The binder covered a patch on a response regulator receiver domain-containing protein from Sphingobacterium. The patch was built around a helix with exposed aliphatic and aromatic side chains, bordered by polar loops and charged residues. Against it lay two helices of a 66-residue minibinder. All structures and outcomes described here were computed rather than measured.

Target sequence: MKLAKRVRMVFADDSDIHHFYLSNLLPAFPNLELVHMAKDGKGLLSFLEQQADVPDVGIIDLHMPVLDGLSTTRELLQRYPRIRIYGFTSSSDAREKEMMLQAGMCKIYAKNELRELLAEIAACNG

Starting binder sequence: SMETVIKNMELIAELTAQLIAFVRETRRTGELRDPATAGYVIRLYKQIVQMAKETSAALEEEIKKL

Backbone model:
């Protein structure tokens, strides 16, 4: 029997409703472990600075207060080059999405696609 | 796109159902009497209402394109 790969992930989004949704979806994906939910990029980076283990995946809202998704992505990849970063956005702006992909995001999901995002992460066996 | 609007409507329905379940459970346990829990529930529902307003506006725009 092939063991499901455990995936440790962090989530950065400034909205209570998205945190609530993520929390309610996670039981359907038992190999996913949510290590931390941050409300902005600075909070996420501060949390990670104090961790011995780097998470496998980051889910990053493109538009956050204090430190936005682009800046957060660049900093994460500079410090943790093996982390996989997925975008999470309401934006339909193709230019903004292209900038995020060029910064190193693996893929960008809409805010109404969180279930699909988690399913892809859970199915990815690295 | 119209597909985006439909997905937003589906998300709103799912979030509403999840919030209803959360309200029923926290009422049953007595947690809903805590002002912090009550405030949280109210904020979540207000966010769902805002999503519905934005989705309604987007629906009107997509219908104009037909």

The binder's first helix ran across target I17, F20, Y21 and N24 and reached a neighbouring segment from N112 to E116. Its second helix met target D16, I17 and F20. Each trial made one edit to the best design so far, initially the starting binder.

## Trial 1: F22Y

Binder F22, in the first helix, rested against target F20. Following F22Y, the binder was predicted to bind about as tightly as before. Tyrosine kept the contact, suggesting that the ring did the work and the added hydroxyl contributed little. The edit was not retained.

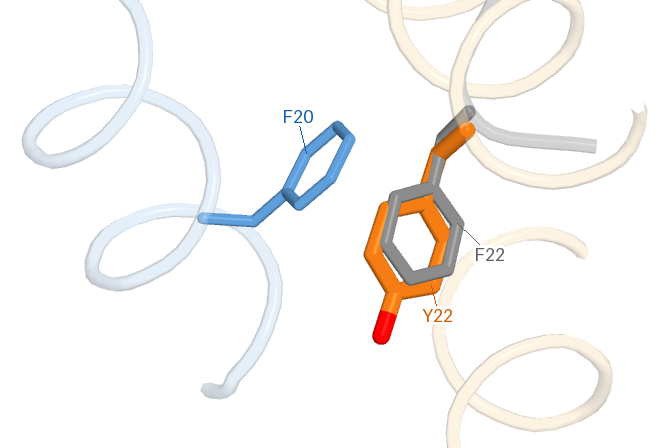
F22Y beside target F20, with the old side chain in gray, the new one in orange and the target's residues in blue. Throughout, dashed lines are the polar contacts of just the one model drawn; only those that persist from model to model count as bonds in the text.

## Trial 2: M51V

M51V altered a second-helix methionine that touched target I17. The predicted outcome was a loss of binding, and the edit was dropped. Valine made no lasting contact with the target, probably because its short, branched side chain lacked the reach of methionine.

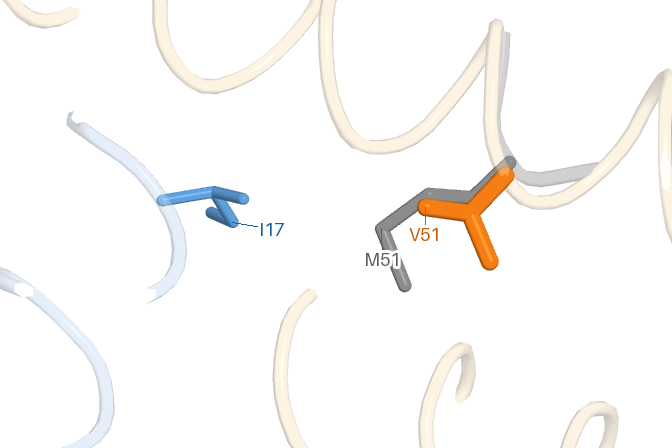
M51V with target I17.

## Trial 3: L11A

In the first helix, binder L11 lay against both target Y21 and target N112. With L11A, predicted affinity fell sharply. Alanine touched only Y21, and binder Q18 lost its own contact with that tyrosine. Binder K7 gained a salt bridge to target E113 and binder N8 settled against N112, but these apparently could not replace a leucine spanning two parts of the site.

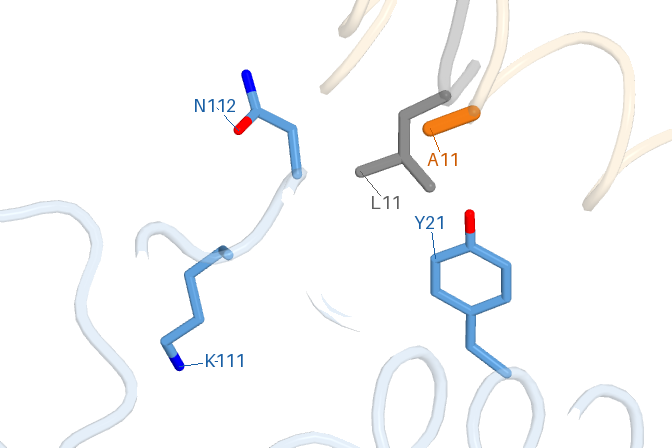
L11A with target Y21, K111 and N112.

## Trial 4: L44T

Binder L44, in the second helix, nestled against target D16, I17 and F20. The L44T variant was predicted to bind far less tightly than the best design so far. It could not be placed reliably on the target, so its contacts were unknown. Threonine, being smaller and partly polar, plausibly covered this largely hydrophobic spot poorly.

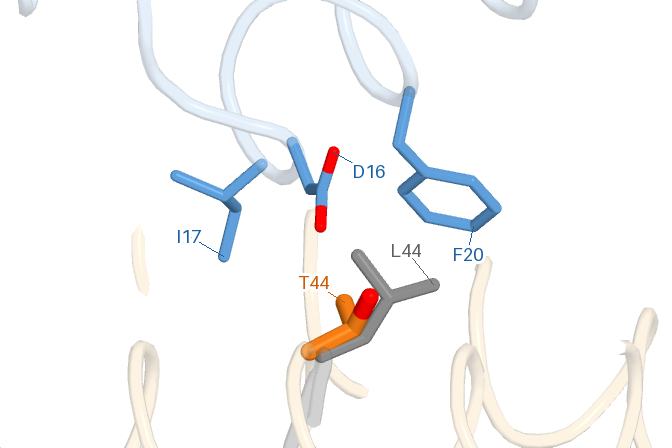
L44T with target D16, I17 and F20.

## Trial 5: N8L

Binder N8, early in the first helix, formed a hydrogen bond with the target loop residue N112. When N8L was introduced, modelled binding declined steeply. Leucine touched N112 but could not hydrogen-bond through its side chain, and binder K7 lost both its contact with N112 and its salt bridge to target E116. The asparagine may have held this end of the helix in register.

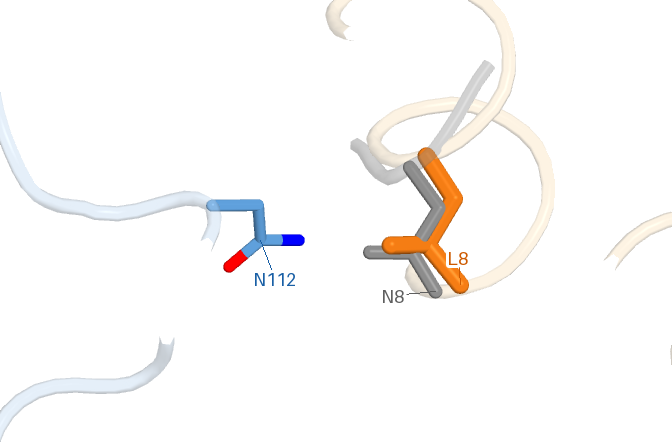
N8L with target N112.

## Trial 6: L44A

L44A reduced the leucine that met target D16, I17 and F20 to a single methyl side chain. Following this edit, the binder was expected to bind much more weakly. No dependable arrangement of the complex emerged. Since alanine adds no polar group, lost bulk seemed sufficient to disturb this position.

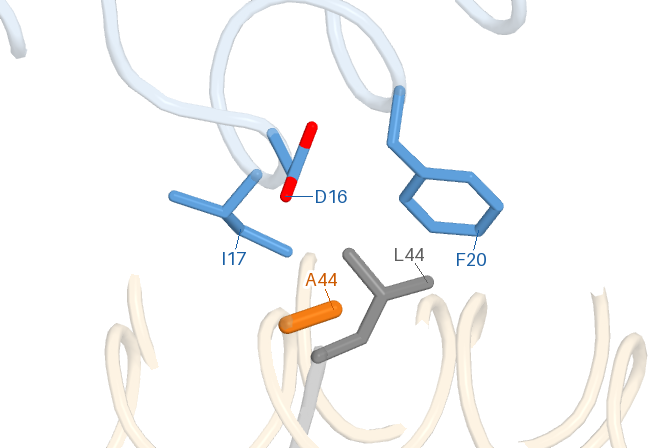
L44A with target D16, I17 and F20.

## Trial 7: T4E

Binder T4, near the start of the first helix, only grazed target N112. The computed outcome of T4E was essentially no change, and the edit was set aside. Glutamate likewise just brushed N112, consistent with a peripheral position. A salt bridge appeared between binder K7 and target E113 without evident benefit.

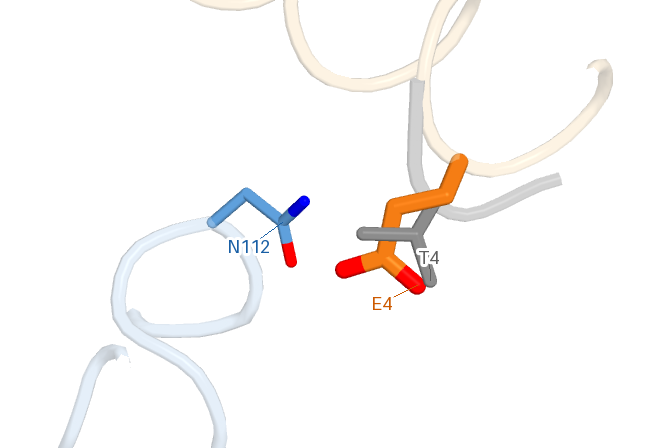
T4E with target N112.

## Trial 8: L44F

L44F placed an aromatic ring where the binder's leucine had contacted target D16, I17 and F20. Predicted affinity dropped heavily, and the binder's position on the target became uncertain. Phenylalanine is both hydrophobic and larger than leucine, so the position seemed to require a particular size and shape as well as a nonpolar surface.

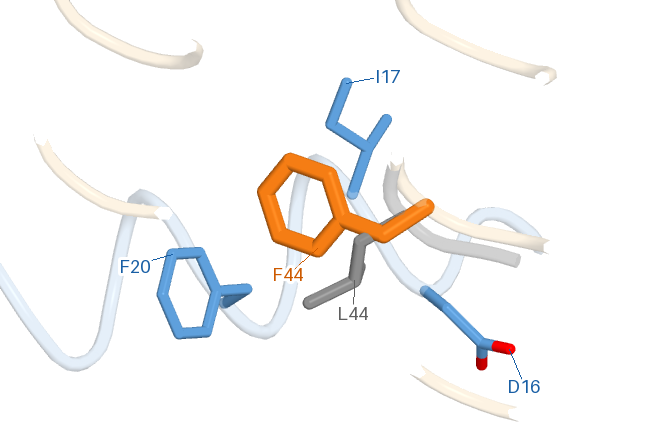
L44F with target D16, I17 and F20.

## Trial 9: R43V

Binder R43, in the second helix, formed a salt bridge with target D16. The R43V variant bound less tightly in the prediction than the best design so far. Valine scarcely reached D16 and had no charge to offer it, so the missing ion pair was the likely cause.

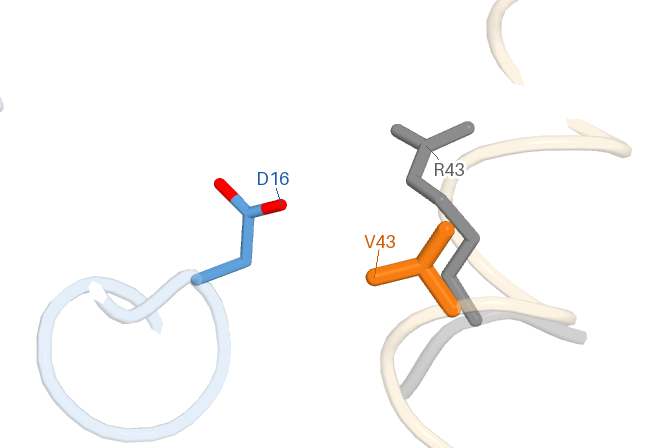
R43V with target D16.

## Trial 10: L15E

In the first helix, binder L15 sat against target I17 and Y21. When L15E was introduced, predicted binding deteriorated severely. The variant had no trustworthy bound position. A carboxylate between these side chains would probably have to shed water without gaining a compensating charge partner.

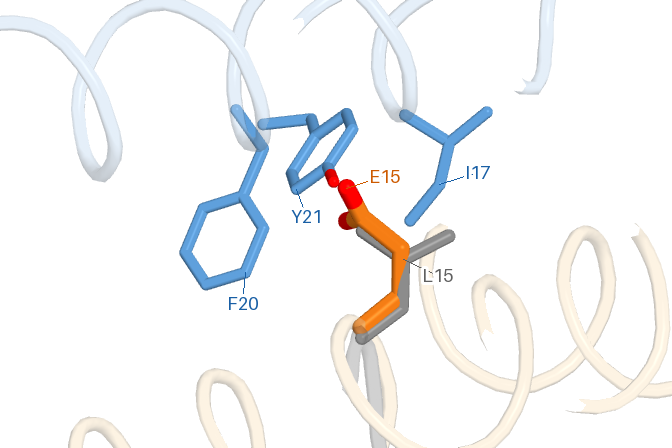
L15E, with the variant laid onto the earlier design's pose, beside target I17, F20 and Y21.

## Trial 11: E14D

Binder E14, in the first helix, lay against target Y21, hydrogen-bonded to it and formed a salt bridge with target R115. Following E14D, the binder was predicted to bind less tightly. Aspartate kept all these interactions, so the contacts did not explain the loss. Its shorter reach or lower helix propensity may have mattered.

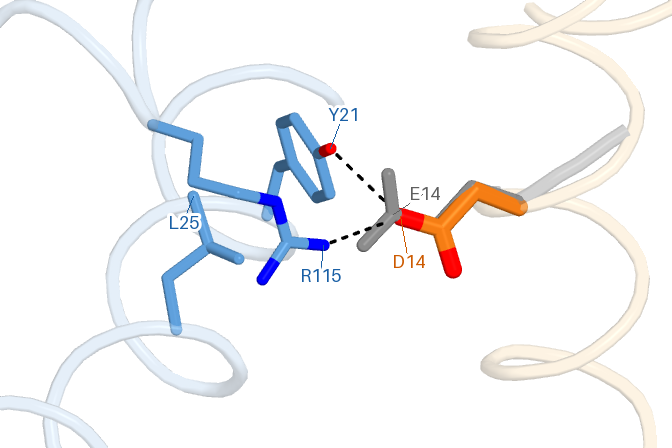
E14D with target Y21, L25 and R115.

## Trial 12: Q47E

Binder Q47, in the second helix, touched target I17 and hydrogen-bonded to its backbone. The predicted outcome of Q47E was an improvement, and this variant became the best design so far. Glutamate kept both interactions and added hydrogen bonds to target S15 and the backbone of target D16.

These residues lie where a target helix begins. Backbone NH groups in a helix's first turn lack partners within the helix, and a carboxylate is well suited to accept their hydrogen bonds. This benefit apparently outweighed the nearby negative charge of D16.

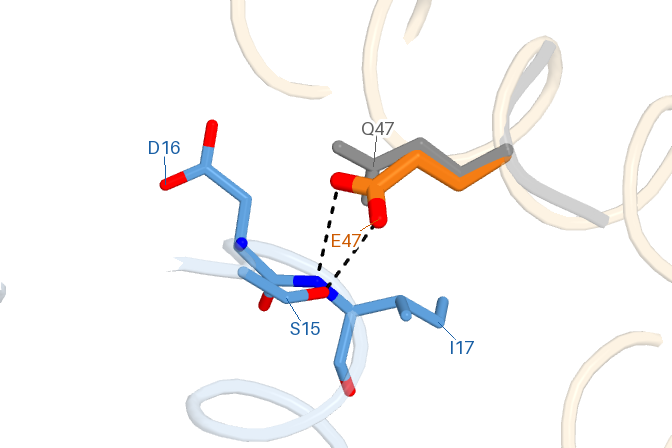
Q47E with target S15, D16 and I17.

## Trial 13: L44W

With E47 now in place, L44W substituted tryptophan for the binder leucine lying against target D16, I17 and F20. Computed affinity fell greatly, and no reliable complex was obtained. As with phenylalanine, a broad, rigid ring system probably could not fit the space that leucine had occupied.

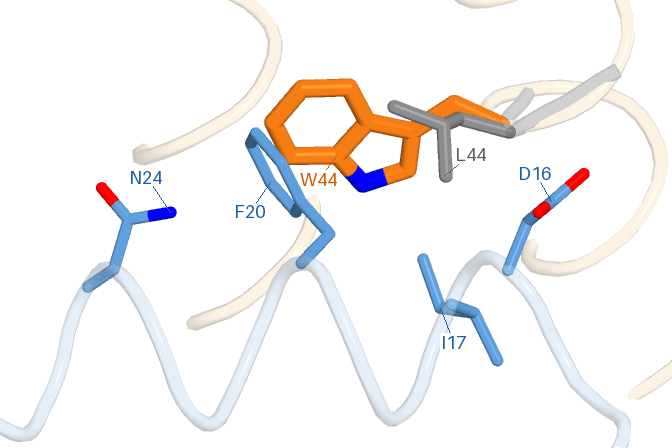
L44W, with the variant laid onto the earlier design's pose, beside target D16, I17, F20 and N24.

## Trial 14: L19R

Binder L19, in the first helix, contacted target F20. The L19R variant was expected to bind far more weakly than the best design so far. Its placement on the target was unresolved. Although arginine can stack on aromatic rings, its length and charge may have disrupted the hydrophobic cluster around F20.

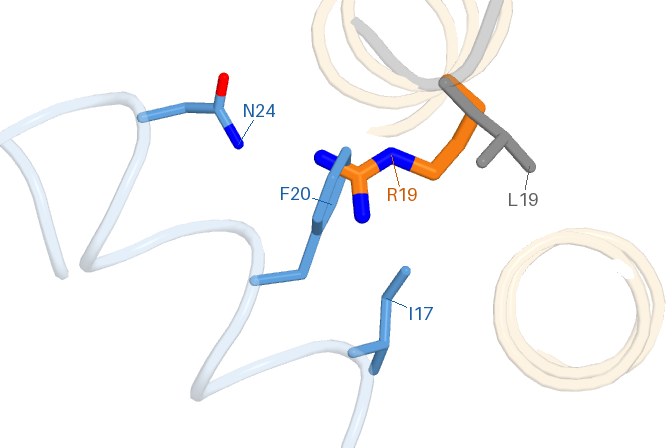
L19R, with the variant laid onto the earlier design's pose, beside target I17, F20 and N24.

## Trial 15: L44Y

L44Y exchanged the binder leucine beside target D16, I17 and F20 for a ring bearing a hydroxyl. When it was introduced, modelled binding declined drastically, again without a credible docked structure. Smaller and larger replacements had now fared similarly, supporting the inference that leucine closely matched the available space.

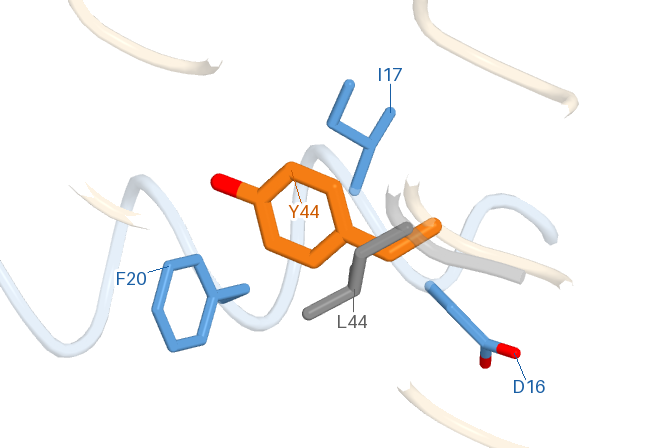
L44Y with target D16, I17 and F20.

## Trial 16: L11S

L11S put a small polar residue in place of the binder leucine spanning target Y21 and N112. Following this edit, predicted binding was much weaker. Serine lost Y21 and only skimmed N112, while binder Y40 made a contact with target F20 that did not compensate. Together with the alanine result, this suggested that the position needed enough bulk to reach both partners.

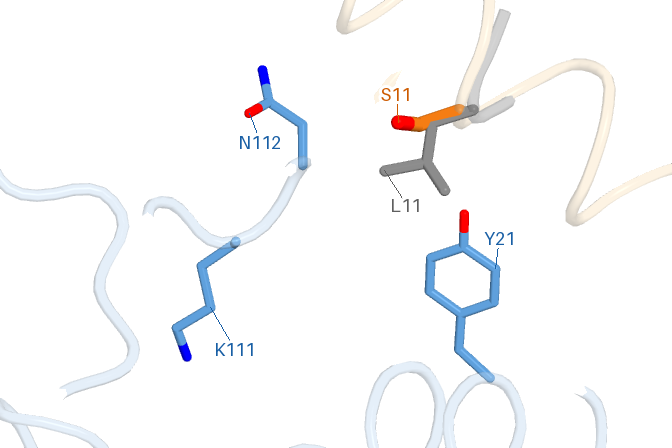
L11S with target Y21, K111 and N112.

## Trial 17: L59F

Binder L59, late in the second helix, had no persistent contact with the target. The computed outcome of L59F was a loss of binding, and the edit was discarded. Phenylalanine also stayed clear of the target, although binder Q18 gained a hydrogen bond to target N24. The contacts did not account for the decline.

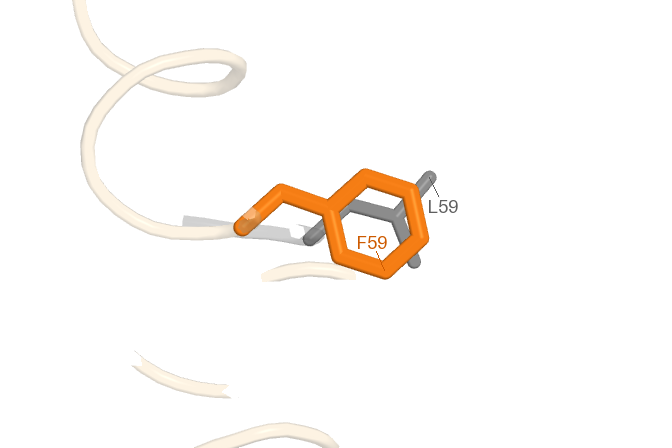
L59F, with no target residue close enough to be drawn.

## Trial 18: Q18L

Binder Q18, in the first helix, lay among target F20, Y21 and N24. With Q18L, predicted affinity rose, and the variant carrying Q47E+Q18L became the best design so far. Leucine touched the same residues, so the gain probably reflected the character of the contact. A nonpolar side chain suits two aromatic neighbours and avoids the cost of partly burying an amide.

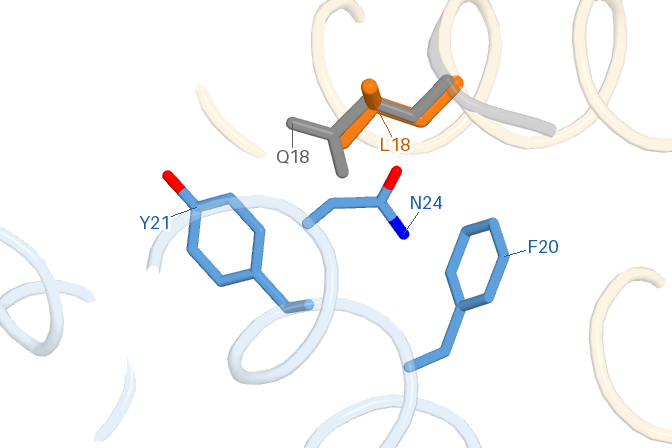
Q18L with target F20, Y21 and N24.

## Trial 19: L59F

L59F was applied again, now alongside E47 and L18, at a binder position that still had no regular target contact. This variant was predicted to bind about as tightly as the best design so far and was not kept. Phenylalanine remained away from the target, and binder L19 lost its contact with target F20. The contacts did not explain why the two L59F trials differed.

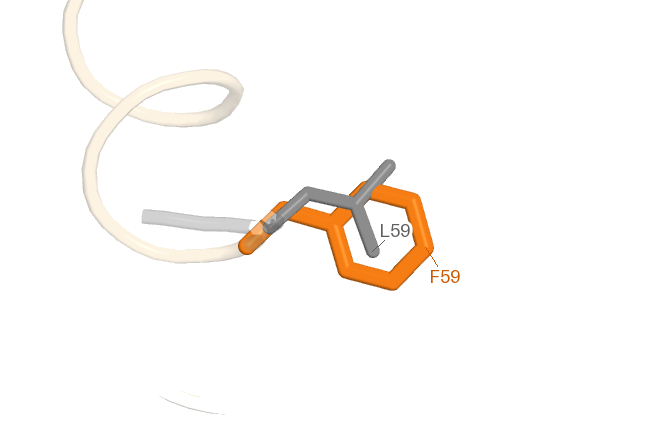
L59F, shown without target residues because none lay close enough.

## The resulting design and its interface

The best design overall carried Q47E+Q18L. It was predicted to bind far more tightly than the starting binder, with a confidently modelled interface.

Final binder sequence: SMETVIKNMELIAELTALLIAFVRETRRTGELRDPATAGYVIRLYKEIVQMAKETSAALEEEIKKL

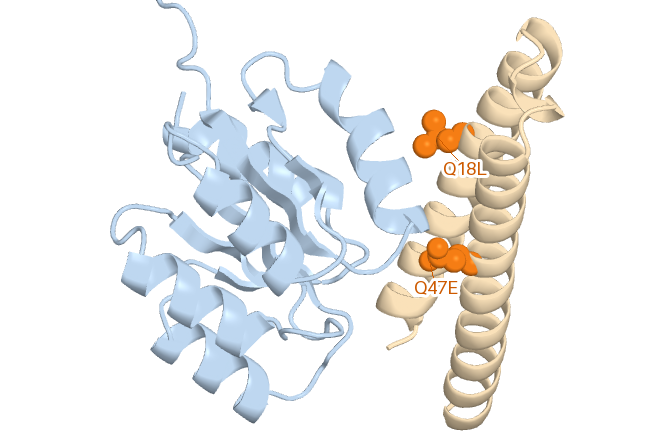
The whole final complex, with the target in pale blue, the binder in pale orange and the side chains that differ from the start as orange spheres.

The predictions favored a closely fitted hydrophobic centre over target I17, F20 and Y21, with leucine at binder positions 11, 15, 18, 19 and 44. Position 44 accepted none of the smaller or aromatic replacements tried. Position 22 accommodated either phenylalanine or tyrosine, and methionine was preferred to valine at 51, although M51 was not among the final design's steady contacts. Binder Y40 and I48 also touched this centre but were not varied.

Around the centre, the predictions favored polar side chains matched to specific partners. These were binder E47 at the start of the target helix, R43 opposite target D16, E14 reaching target Y21 and R115, and N8 hydrogen-bonded to target N112, beside the salt bridge from binder K7 to target E116. Edits at the outlying positions 4 and 59 brought no predicted gain. The changes to avoid, on this computed evidence, were shrinking L11, resizing L44, placing charge at 15 or 19, shortening E14, and replacing N8 or R43 with nonpolar residues.